Side-chain substitutions in a nanobody against an archaeal cob(I)yrinic acid a,c-diamide adenosyltransferase

The starting design is a 116-residue nanobody, modelled against a helical face and a neighbouring loop of its target, an archaeal cob(I)yrinic acid a,c-diamide adenosyltransferase.

Target sequence: MTTVHVYTGNGGGKTTAALGVALRSAGWKRKTVFIQFMKGRPTGELKAAKQLAPFLEIKQFGGREFVNLRKPSSADKKRAGKALDYARKALAQKPDLLVLDEANLAAAIGLVGPAEVLALARAAPKKTRIILTGRNAPKEFVAAADFVSEIRDVKRPRAGTKPVKGIEY

Starting design: QVQLQESGGGLVQAGGSLRLSCVASGRTISDHLMVWFRQAPGKERKFVAAILLDVTLYAESVKGRFTISRDNAKNTVHLQMNSLKPEDTAVYYCHSVDLDAMLSYWGKGTQVTVSS

This is the structural model for those sequences.
């Protein structure tokens, strides 16, 4: 059985944490496939992480527009399905790590079925570790995971201090 | 718990150099993912460089000019910034991620101003 991690919660940094694990894996010359659901625009850290090929493969399956979380389009569902298909094919290469970034939210809003994602995890090679990221992790993911982590930013303003966006947070 | 303090910012002419430091207290950061971000006025915070153990990453706009490094004995991360350009003007933030505890920490930032 493969190990499944869920990175969830409302705090920032879930993708950064998953990338950190991928960097650590690449430092040991292990193979990672990093698949983003819902996101078609690369972030600076994700673009930079491509420097770690061939140990780190990154593929995005979002459109150029943000997904409407209340009413996702049929195109959004189709892209999420392609992401899952790509993940199934990637598992045939027996990577050491598979990251499904934003898969939690994609499942929560109905772009993919939770059962489909878990079936992919159960079919994974024993050596392959899986990370599922995103807010609103479905109950099925949490129940099936070996590890569940909530990423939290540790800093609070002092009492009576009003934080200024871009300075204190 | 980790507290981060950036230093080394300031005013410099284009083509010049600065060395930023981020000193951590509270806990050892030798196995943390350490990241420098920057934020220009009115813009989003942007990735600059990252280091985890001996693996480094750089934003394309700074690659070849900036070098991230760590000094574990001093619990410190540095950003050596060479060939500075006016577009490098920003507040630079140190960010630490403890991947085992899934906690992250931010410094308060240091201002870098590059005059033309």
């Amino acid at each position: 059985m493969t190990t499944v991690h869920v990175y969830t919660g409302n705090g920032g940094g879930k993708t950064t944490a998953a990338l950190g694990v991928a960097l650590r894996s690449a430092g040991w010359k292990r193979k990672t496939v990093f698949i983003q659901f819902m996101k078609g625009r690369p972030t600076g850290e994700l673009k930079a992480a491509k420097q770690l090929a061939p140990f780190l493969e990154i593929k995005q399956f979002g459109g150029r527009e943000f997904v409407n979380l209340r009413k996702p389009s049929s195109a959004d569902k189709k892209r999420a399905g392609k992401a899952l298909d790509y993940a199934r094919k990637a598992l045939a290469q027996k990577p050491d790590l598979l990251v499904l970034d934003e898969a939690n939210l994609a499942a929560a809003i109905g772009l993919v079925g939770p059962a489909e994602v878990l079936a992919l995890a159960r079919a994974a090679p024993k050596k392959t570790r899986i990370i599922l990221t995103g807010r609103n992790a479905p109950k099925e993911f949490v129940a099936a995971a070996d590890f569940v982590s909530e990423i939290r930013d540790v800093k609070r303003p002092r009492a009576g201090t009003k934080p200024v966006k871009g300075i204190e947070y | 718990q980790v507290q981060l303090q950036e230093s080394g910012g300031g005013l410099v002419q284009a083509g010049g150099s600065l060395r930023l430091s981020c000193v951590a207290s509270g806990r050892t950061i030798s196995d943390h993912l350490m990241v420098w971000f920057r934020q220009a006025p009115g813009k989003e915070r942007k990735f600059v460089a990252a280091i985890l153990l001996d693996v480094t990453l750089y934003a394309e706009s700074v690659k070849g000019r900036f070098t991230i490094s760590r000094d574990n004995a001093k619990n410190t991360v540095h950003l050596q910034m060479n060939s500075l350009k006016p577009e490098d003007t920003a507040v630079y933030y140190c960010h630490s991620v403890d991947l085992d505890a899934m906690l992250s920490y931010w410094g308060k930032g240091t201002q870098v101003t590059v005059s033309s």

Numbering runs sequentially along each chain, without an antibody scheme. In the binder's CDR2, Leu52 rests on target Gly20, Leu23 and Arg24, while Leu57 lies against target Leu23, Ala48, Ala49 and Leu52. In CDR3, Leu99 covers the target helix around Val21, and Ser104 pairs its backbone with that of target Arg152 and Val154.

All structures and binding effects described here are computed, not measured in a laboratory. Each round alters the parent, meaning the best design so far.

Round 1. Do Y58H and D100E give the binder better affinity than the starting design has?

Prediction: Yes, better affinity, and both substitutions carry forward. Binder Tyr58 has a backbone hydrogen bond to target Gln51, whereas His58 only grazes Gln51 and Ala48. The longer Glu100 keeps the salt bridge to target Arg24. The binder also shifts, and its Leu99 leaves Arg24. These contacts do not explain the gain, and neither substitution can be credited alone.

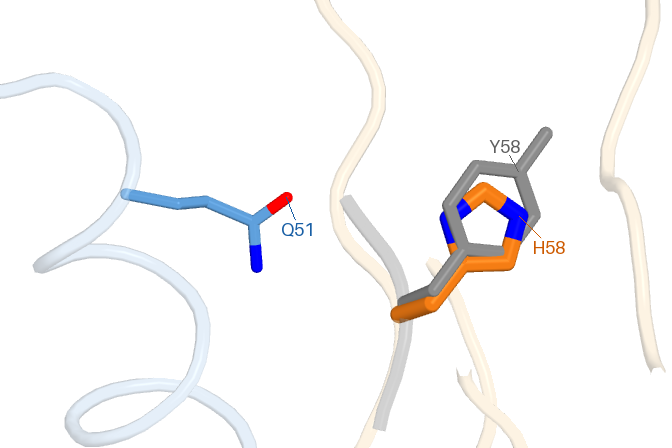
Y58H beside target Gln51, with the old side chain gray, the new one orange and the target blue. These views use one predicted model apiece and draw its polar contacts as dashes; the discussion ignores those that don't recur across predictions.

Round 2. What does L99T, in CDR3, do to the interaction with the target?

Prediction: It loosens the interaction greatly. Binder Leu99 covers target Ala17, Gly20 and Val21, but the threonine variant cannot be placed reliably. A shorter, polar side chain probably covers this nonpolar patch poorly.

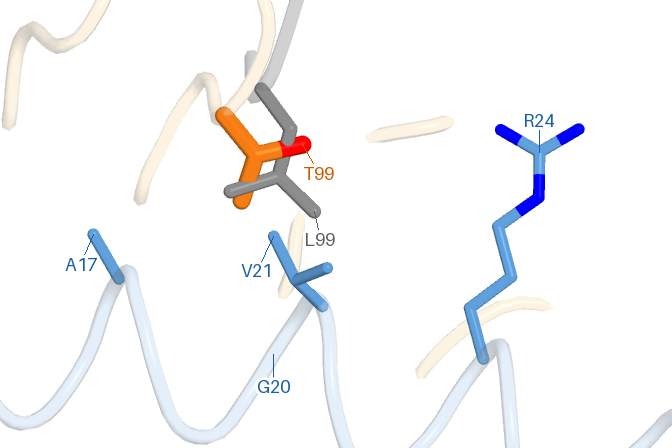
L99T with target Ala17, Gly20, Val21 and Arg24.

Round 3. If L52I were the only difference from the parent, would binding remain the same?

Prediction: No, it would increase greatly, and Ile52 joins the parent. This CDR2 residue keeps target Leu23 and Arg24 but gives up Gly20, while binder Phe47 loses target Ala48. Isoleucine branches nearer the backbone and may fit the helix better, though the contacts alone do not account for the gain.

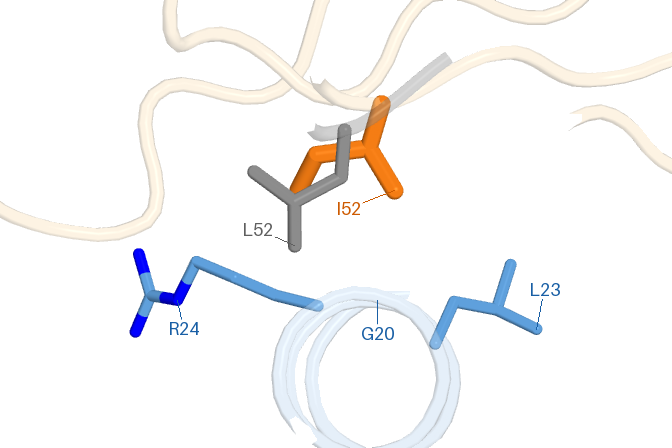
L52I with target Gly20, Leu23 and Arg24.

Round 4. Do L53E and L57I, both in CDR2, improve on the parent's affinity?

Prediction: Yes, affinity improves, and both are kept. Binder Glu53 lies against target Arg24 as leucine does, and adds a hydrogen bond to Trp28. Binder Ile57 retains target Leu23, Ala48, Ala49 and Leu52, and framework Phe47 regains Ala48. The new polar contact may help, but the two effects are not separated.

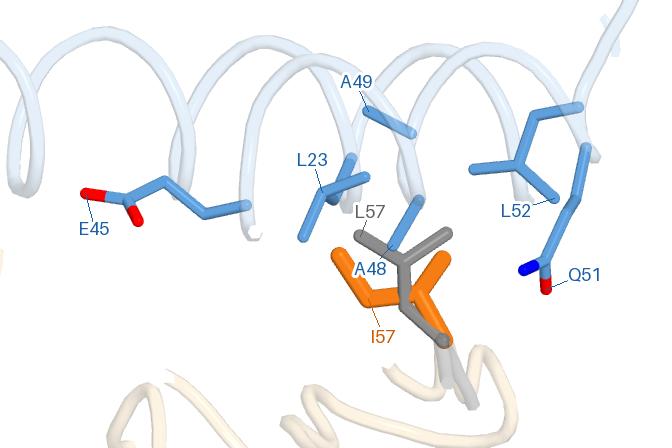
L57I with target Leu23, Ala48, Ala49 and Leu52.

Round 5. How does L99Y affect the interaction?

Prediction: It loosens the interaction sharply. Binder Tyr99 still touches target Ala17 and Val21 but loses Gly20, and the nanobody moves. The ring is plausibly too bulky here. Together with threonine, it suggests a site suited to a medium-sized, nonpolar side chain.

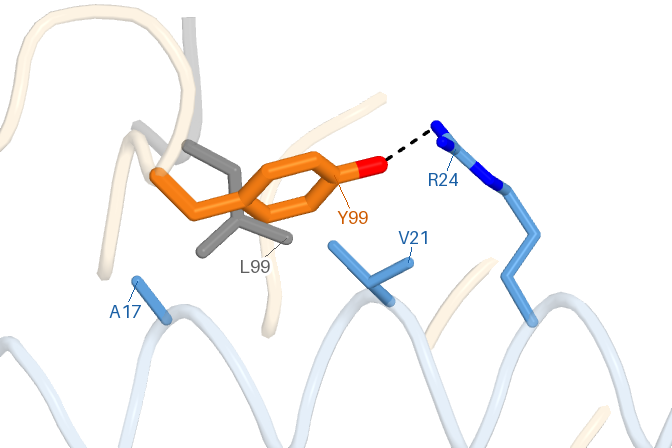
L99Y with target Ala17, Val21 and Arg24, the old binder overlaid on the new pose.

Round 6. With I57L and H58Y as the only changes, would binding stay the same?

Prediction: No, it would decrease. Both restore starting residues. Binder Leu57 adds target Gln51 to isoleucine's contacts, and position 58 has a backbone hydrogen bond to Gln51 in both parent and variant. Binder Lys108 now approaches target Arg156, so repulsion between positive charges may contribute.

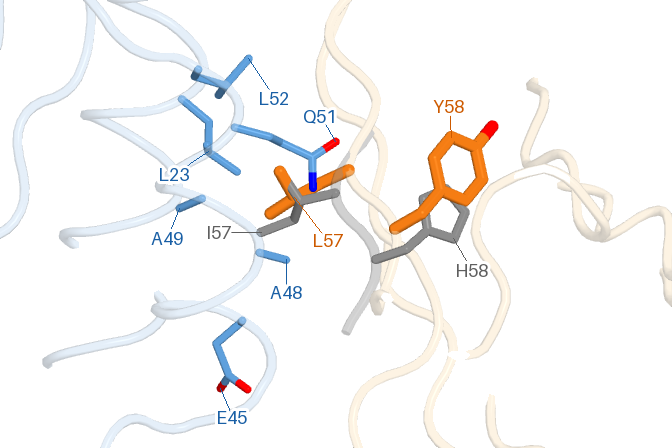
I57L and H58Y with target Leu23, Ala48, Ala49, Gln51 and Leu52.

Round 7. Does L103G give better affinity than the parent has?

Prediction: No, about equal affinity, so the parent stays. Binder Leu103 rests on target Val154, while glycine only brushes Arg152. Binder Val97 gains contact with target Ala17. Either the leucine contributes little or the new contact offsets its loss.

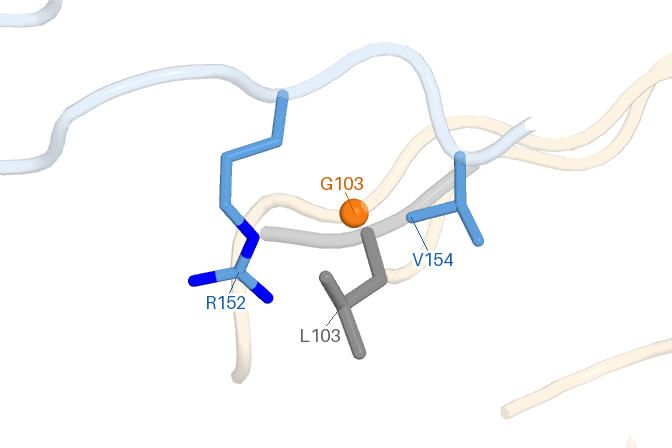
L103G with target Arg152 and Val154.

Round 8. What do I57F and A59F, in CDR2, do to the interaction?

Prediction: They loosen it greatly. Binder Phe57 trades target Leu52 for Glu45, and position 59 goes from grazing target Ala48 to lying on Gly44. Framework Phe37 and Arg45 gain contacts with target Ile167 and Val164, respectively. Despite these additions, the rings may crowd the helix, whose small residues invite a close approach.

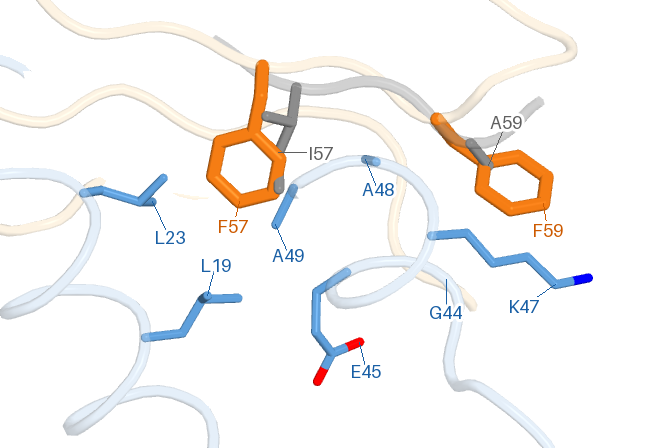
I57F and A59F with target Leu23, Gly44, Glu45, Ala48 and Ala49.

Round 9. If only I57Q and A59W were changed, would binding hold?

Prediction: No, it would fall steeply, and no dependable bound arrangement emerges. Glutamine brings a polar amide to the nonpolar patch under binder Ile57, while tryptophan adds bulk where Ala59 skims target Ala48. Either could be responsible.

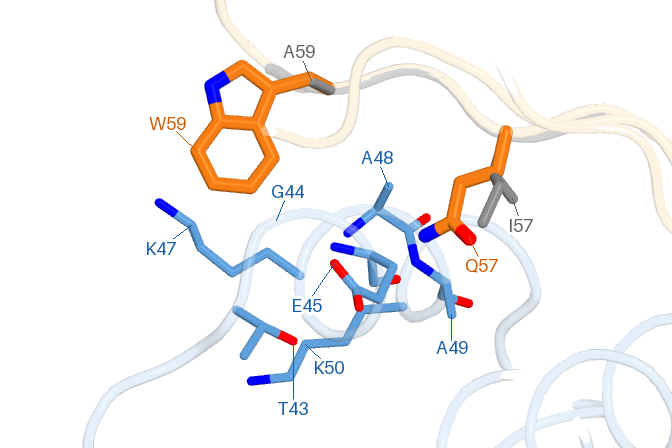
I57Q and A59W overlaid on the parent's pose, with target Gly44, Glu45, Ala48 and Ala49.

Round 10. Do I57K and L99S raise affinity above the parent's?

Prediction: No, affinity is far poorer, and the binder's placement is uncertain. Binder Ile57 and Leu99 both cover nonpolar helical surface. A charged lysine and a small, polar serine probably suit those surfaces badly, though their shares of the loss are unknown.

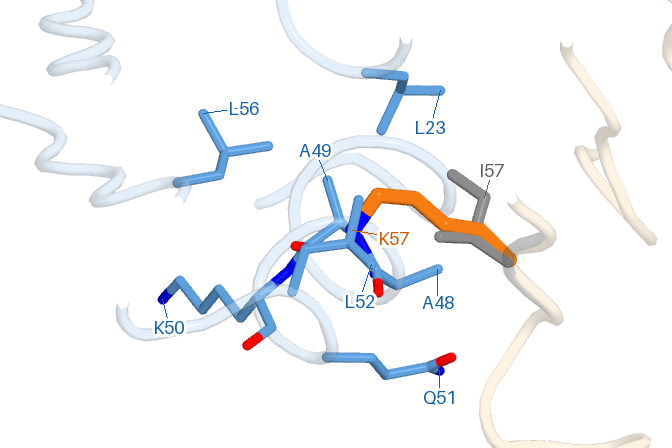
I57K overlaid on the parent's pose, with target Leu23, Ala48, Ala49 and Leu52.

Round 11. What does E53D do to the interaction?

Prediction: Nothing notable; the interaction holds, and the parent keeps Glu53. The shorter aspartate forms a salt bridge with target Arg24 but lacks the hydrogen bond to Trp28. Binder Asp31 gains a backbone hydrogen bond to Arg24, and binder Ile52 reaches target Gly20. Gains and losses appear to balance.

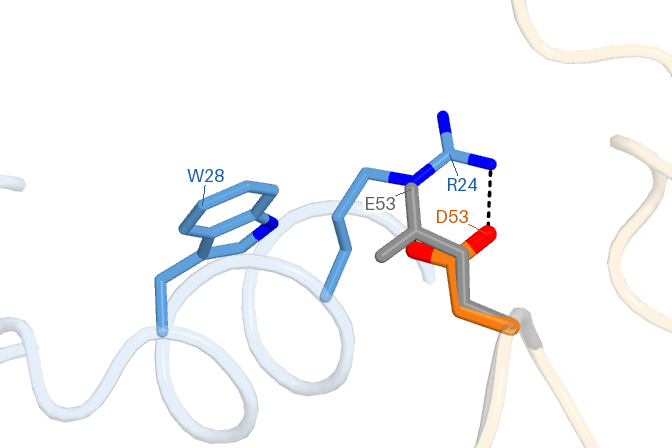
E53D with target Arg24 and Trp28.

Round 12. If S104A were the only difference, would binding remain the same?

Prediction: Yes, about the same, and the parent is unchanged. Binder Ala104 replaces serine's hydrogen bond to target Asp153 with simple contact, while keeping the backbone pairing with Arg152 and Val154. The pairing seems to matter more than the hydroxyl.

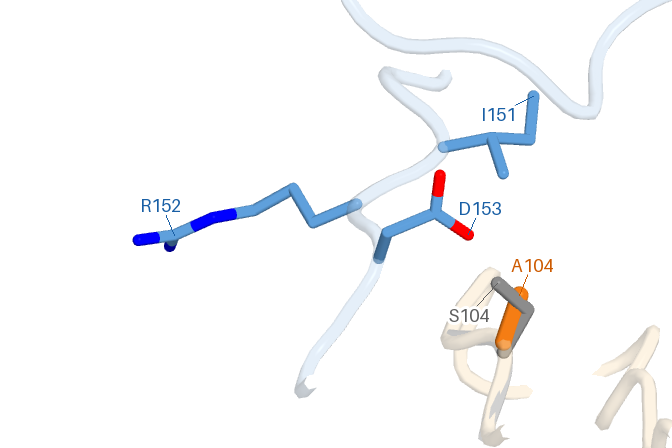
S104A with target Ile151, Arg152 and Asp153, the old binder overlaid on the new pose.

Round 13. Do H58N and Y105D give better affinity than the parent has?

Prediction: No, about equal affinity, and neither is kept. Binder Asn58 preserves the backbone hydrogen bond to target Gln51. Binder Asp105 loses tyrosine's contact with target Val154 and finds no steady partner, and the nanobody shifts. The tyrosine ring appears dispensable, at least in this combination.

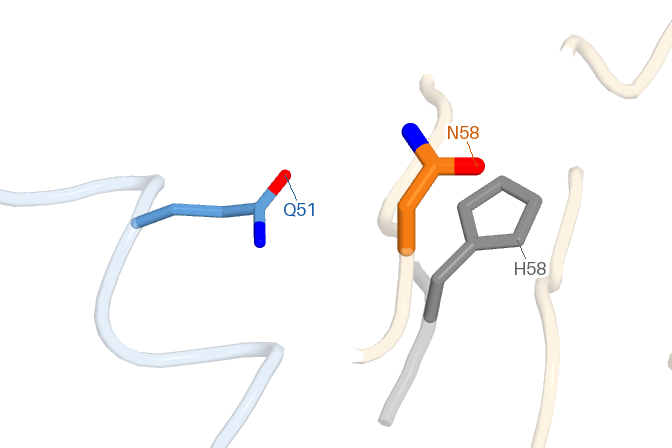
H58N with target Gln51.

Round 14. How do I57W and M102K affect the interaction?

Prediction: They loosen it greatly, leaving no trustworthy pose. In the parent, Met102 nestles against target Tyr7, Ser149 and Ile151 and pairs its backbone with Arg152. Lysine may bury a charge there, and tryptophan may overfill the space used by binder Ile57. Neither effect is isolated.

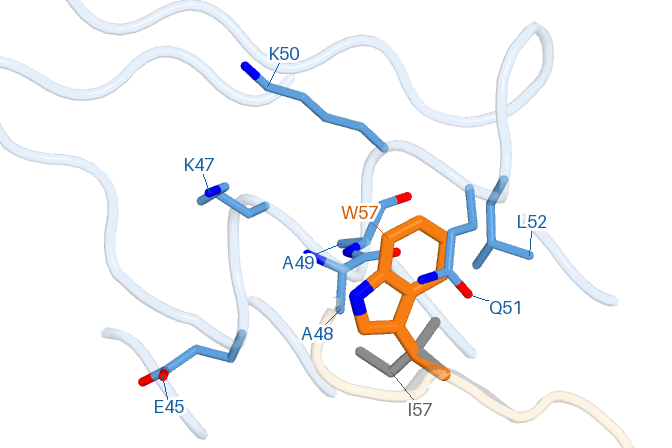
I57W overlaid on the parent's pose, with target Glu45, Ala48, Ala49 and Leu52.

Round 15. With only A101V and L103R changed, would binding stay the same?

Prediction: Yes, roughly the same, so the parent stands. Binder position 101 has no lasting target contact with either residue. Binder Arg103 still rests on target Val154, presumably through its hydrocarbon stem, and its nearness to the similarly charged target Arg152 seems tolerated.

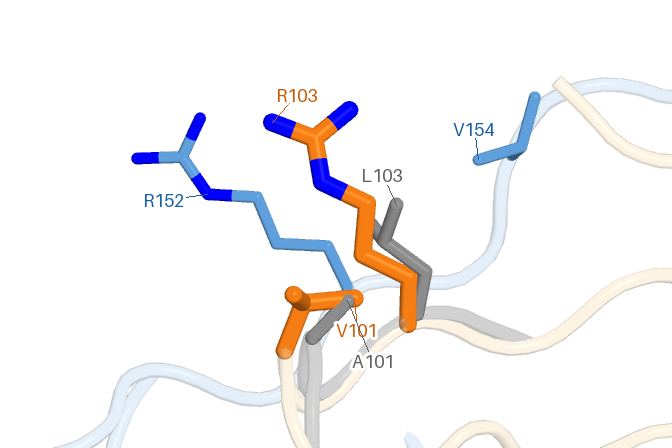
L103R and A101V with target Arg152 and Val154.

Round 16. Do I52L and V97L improve on the parent's affinity?

Prediction: No, affinity is poorer. Binder Leu52 regains target Gly20, position 97 goes from brushing target Thr16 to resting on Thr16 and Ala17, and binder Val55 reaches target Leu23. However, binder Leu33 loses Gly20, and Glu53 loses both target Arg24 and Trp28. The result agrees with round 3's preference for isoleucine, although V97L may contribute.

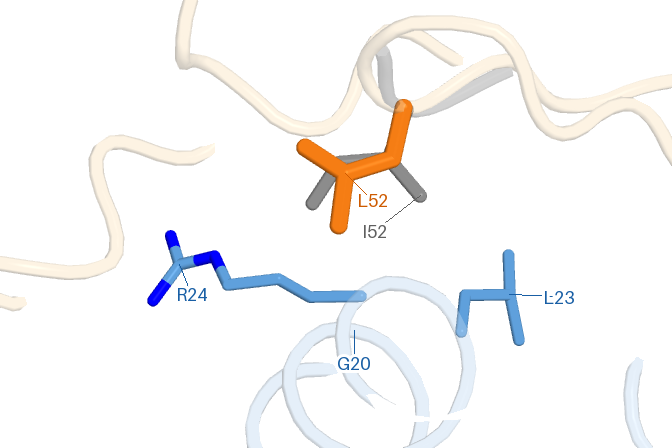
I52L with target Gly20, Leu23 and Arg24.

Round 17. What does V55Y, in CDR2, do to the interaction?

Prediction: It loosens the interaction greatly. Binder Val55 touches target Leu52; tyrosine instead lies on Leu23 and Gly27 and hydrogen-bonds to the Gly27 backbone. Binder Glu53 loses its hydrogen bond to target Trp28. The larger residue apparently disturbs more than it adds.

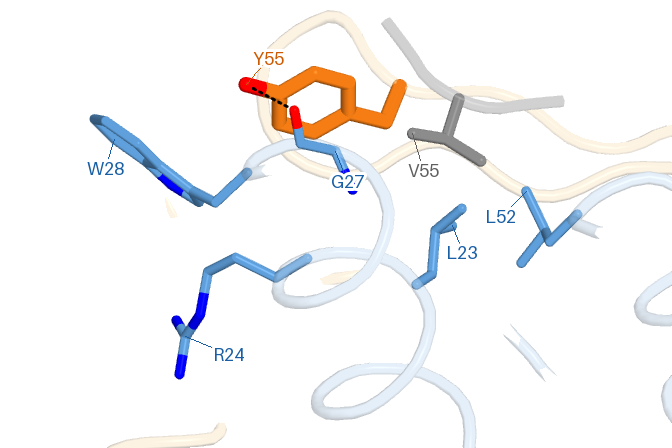
V55Y with target Leu23, Gly27, Trp28 and Leu52.

Round 18. If S104R were the only difference, would binding remain the same?

Prediction: No, it would decrease greatly. The nanobody shifts, and its Arg104 has no steady target contact, losing serine's backbone pairing with target Arg152 and Val154 and its hydrogen bond to Asp153. Since alanine is tolerated, arginine's size or charge probably prevents the backbones from meeting.

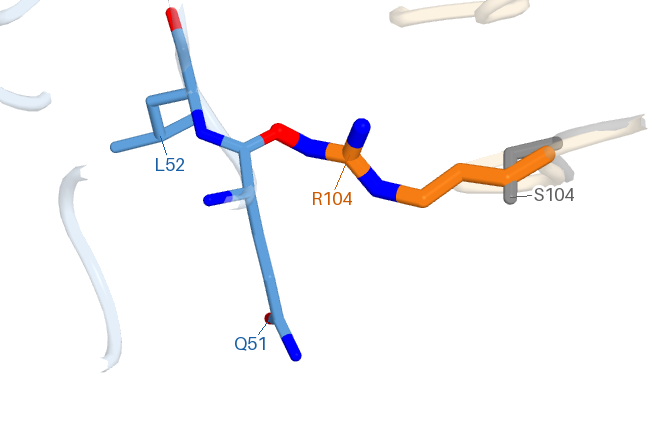
S104R with target Gln51 and Leu52, the old binder overlaid on the new pose.

The best design overall is the parent formed in round 4. It carries L52I, L53E, L57I, Y58H and D100E, has a confidently modelled interface, and is predicted to bind far better than the start.

Final design: QVQLQESGGGLVQAGGSLRLSCVASGRTISDHLMVWFRQAPGKERKFVAAIIEDVTIHAESVKGRFTISRDNAKNTVHLQMNSLKPEDTAVYYCHSVDLEAMLSYWGKGTQVTVSS

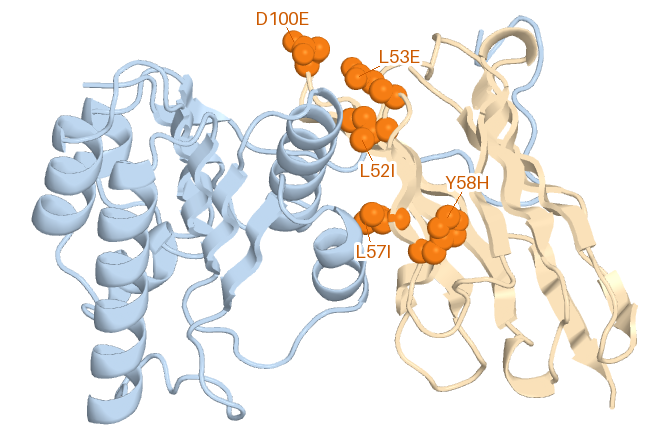
The final complex, with the target pale blue, the binder pale orange and side chains that differ from the start as orange spheres.

Against this target's helices, the predictions favor modestly sized aliphatic side chains. Binder Ile52 sits on target Leu23 and Arg24, Val55 on target Leu52, Ile57 on target Leu23, Ala48, Ala49 and Leu52, and Leu99 on target Ala17, Gly20 and Val21. Of the retained substitutions, only L52I shows its benefit in isolation. Beside this nonpolar surface, the favored designs place acidic residues at binder positions 53 and 100 near target Arg24, with either acid serving at 53.

Along the target loop, the predictions favor preserving the backbone pairing of binder positions 102 and 104, with Met102 against target Tyr7 and Ile151 and a small serine or alanine at 104. Binder positions 58, 101, 103 and 105 appear more forgiving. The predictions argue against tyrosine at 55, threonine or tyrosine at 99, and arginine at 104. Aromatic, polar or charged residues at 57, large rings at 59 and lysine at 102 also look worth avoiding, although that evidence comes only from paired substitutions.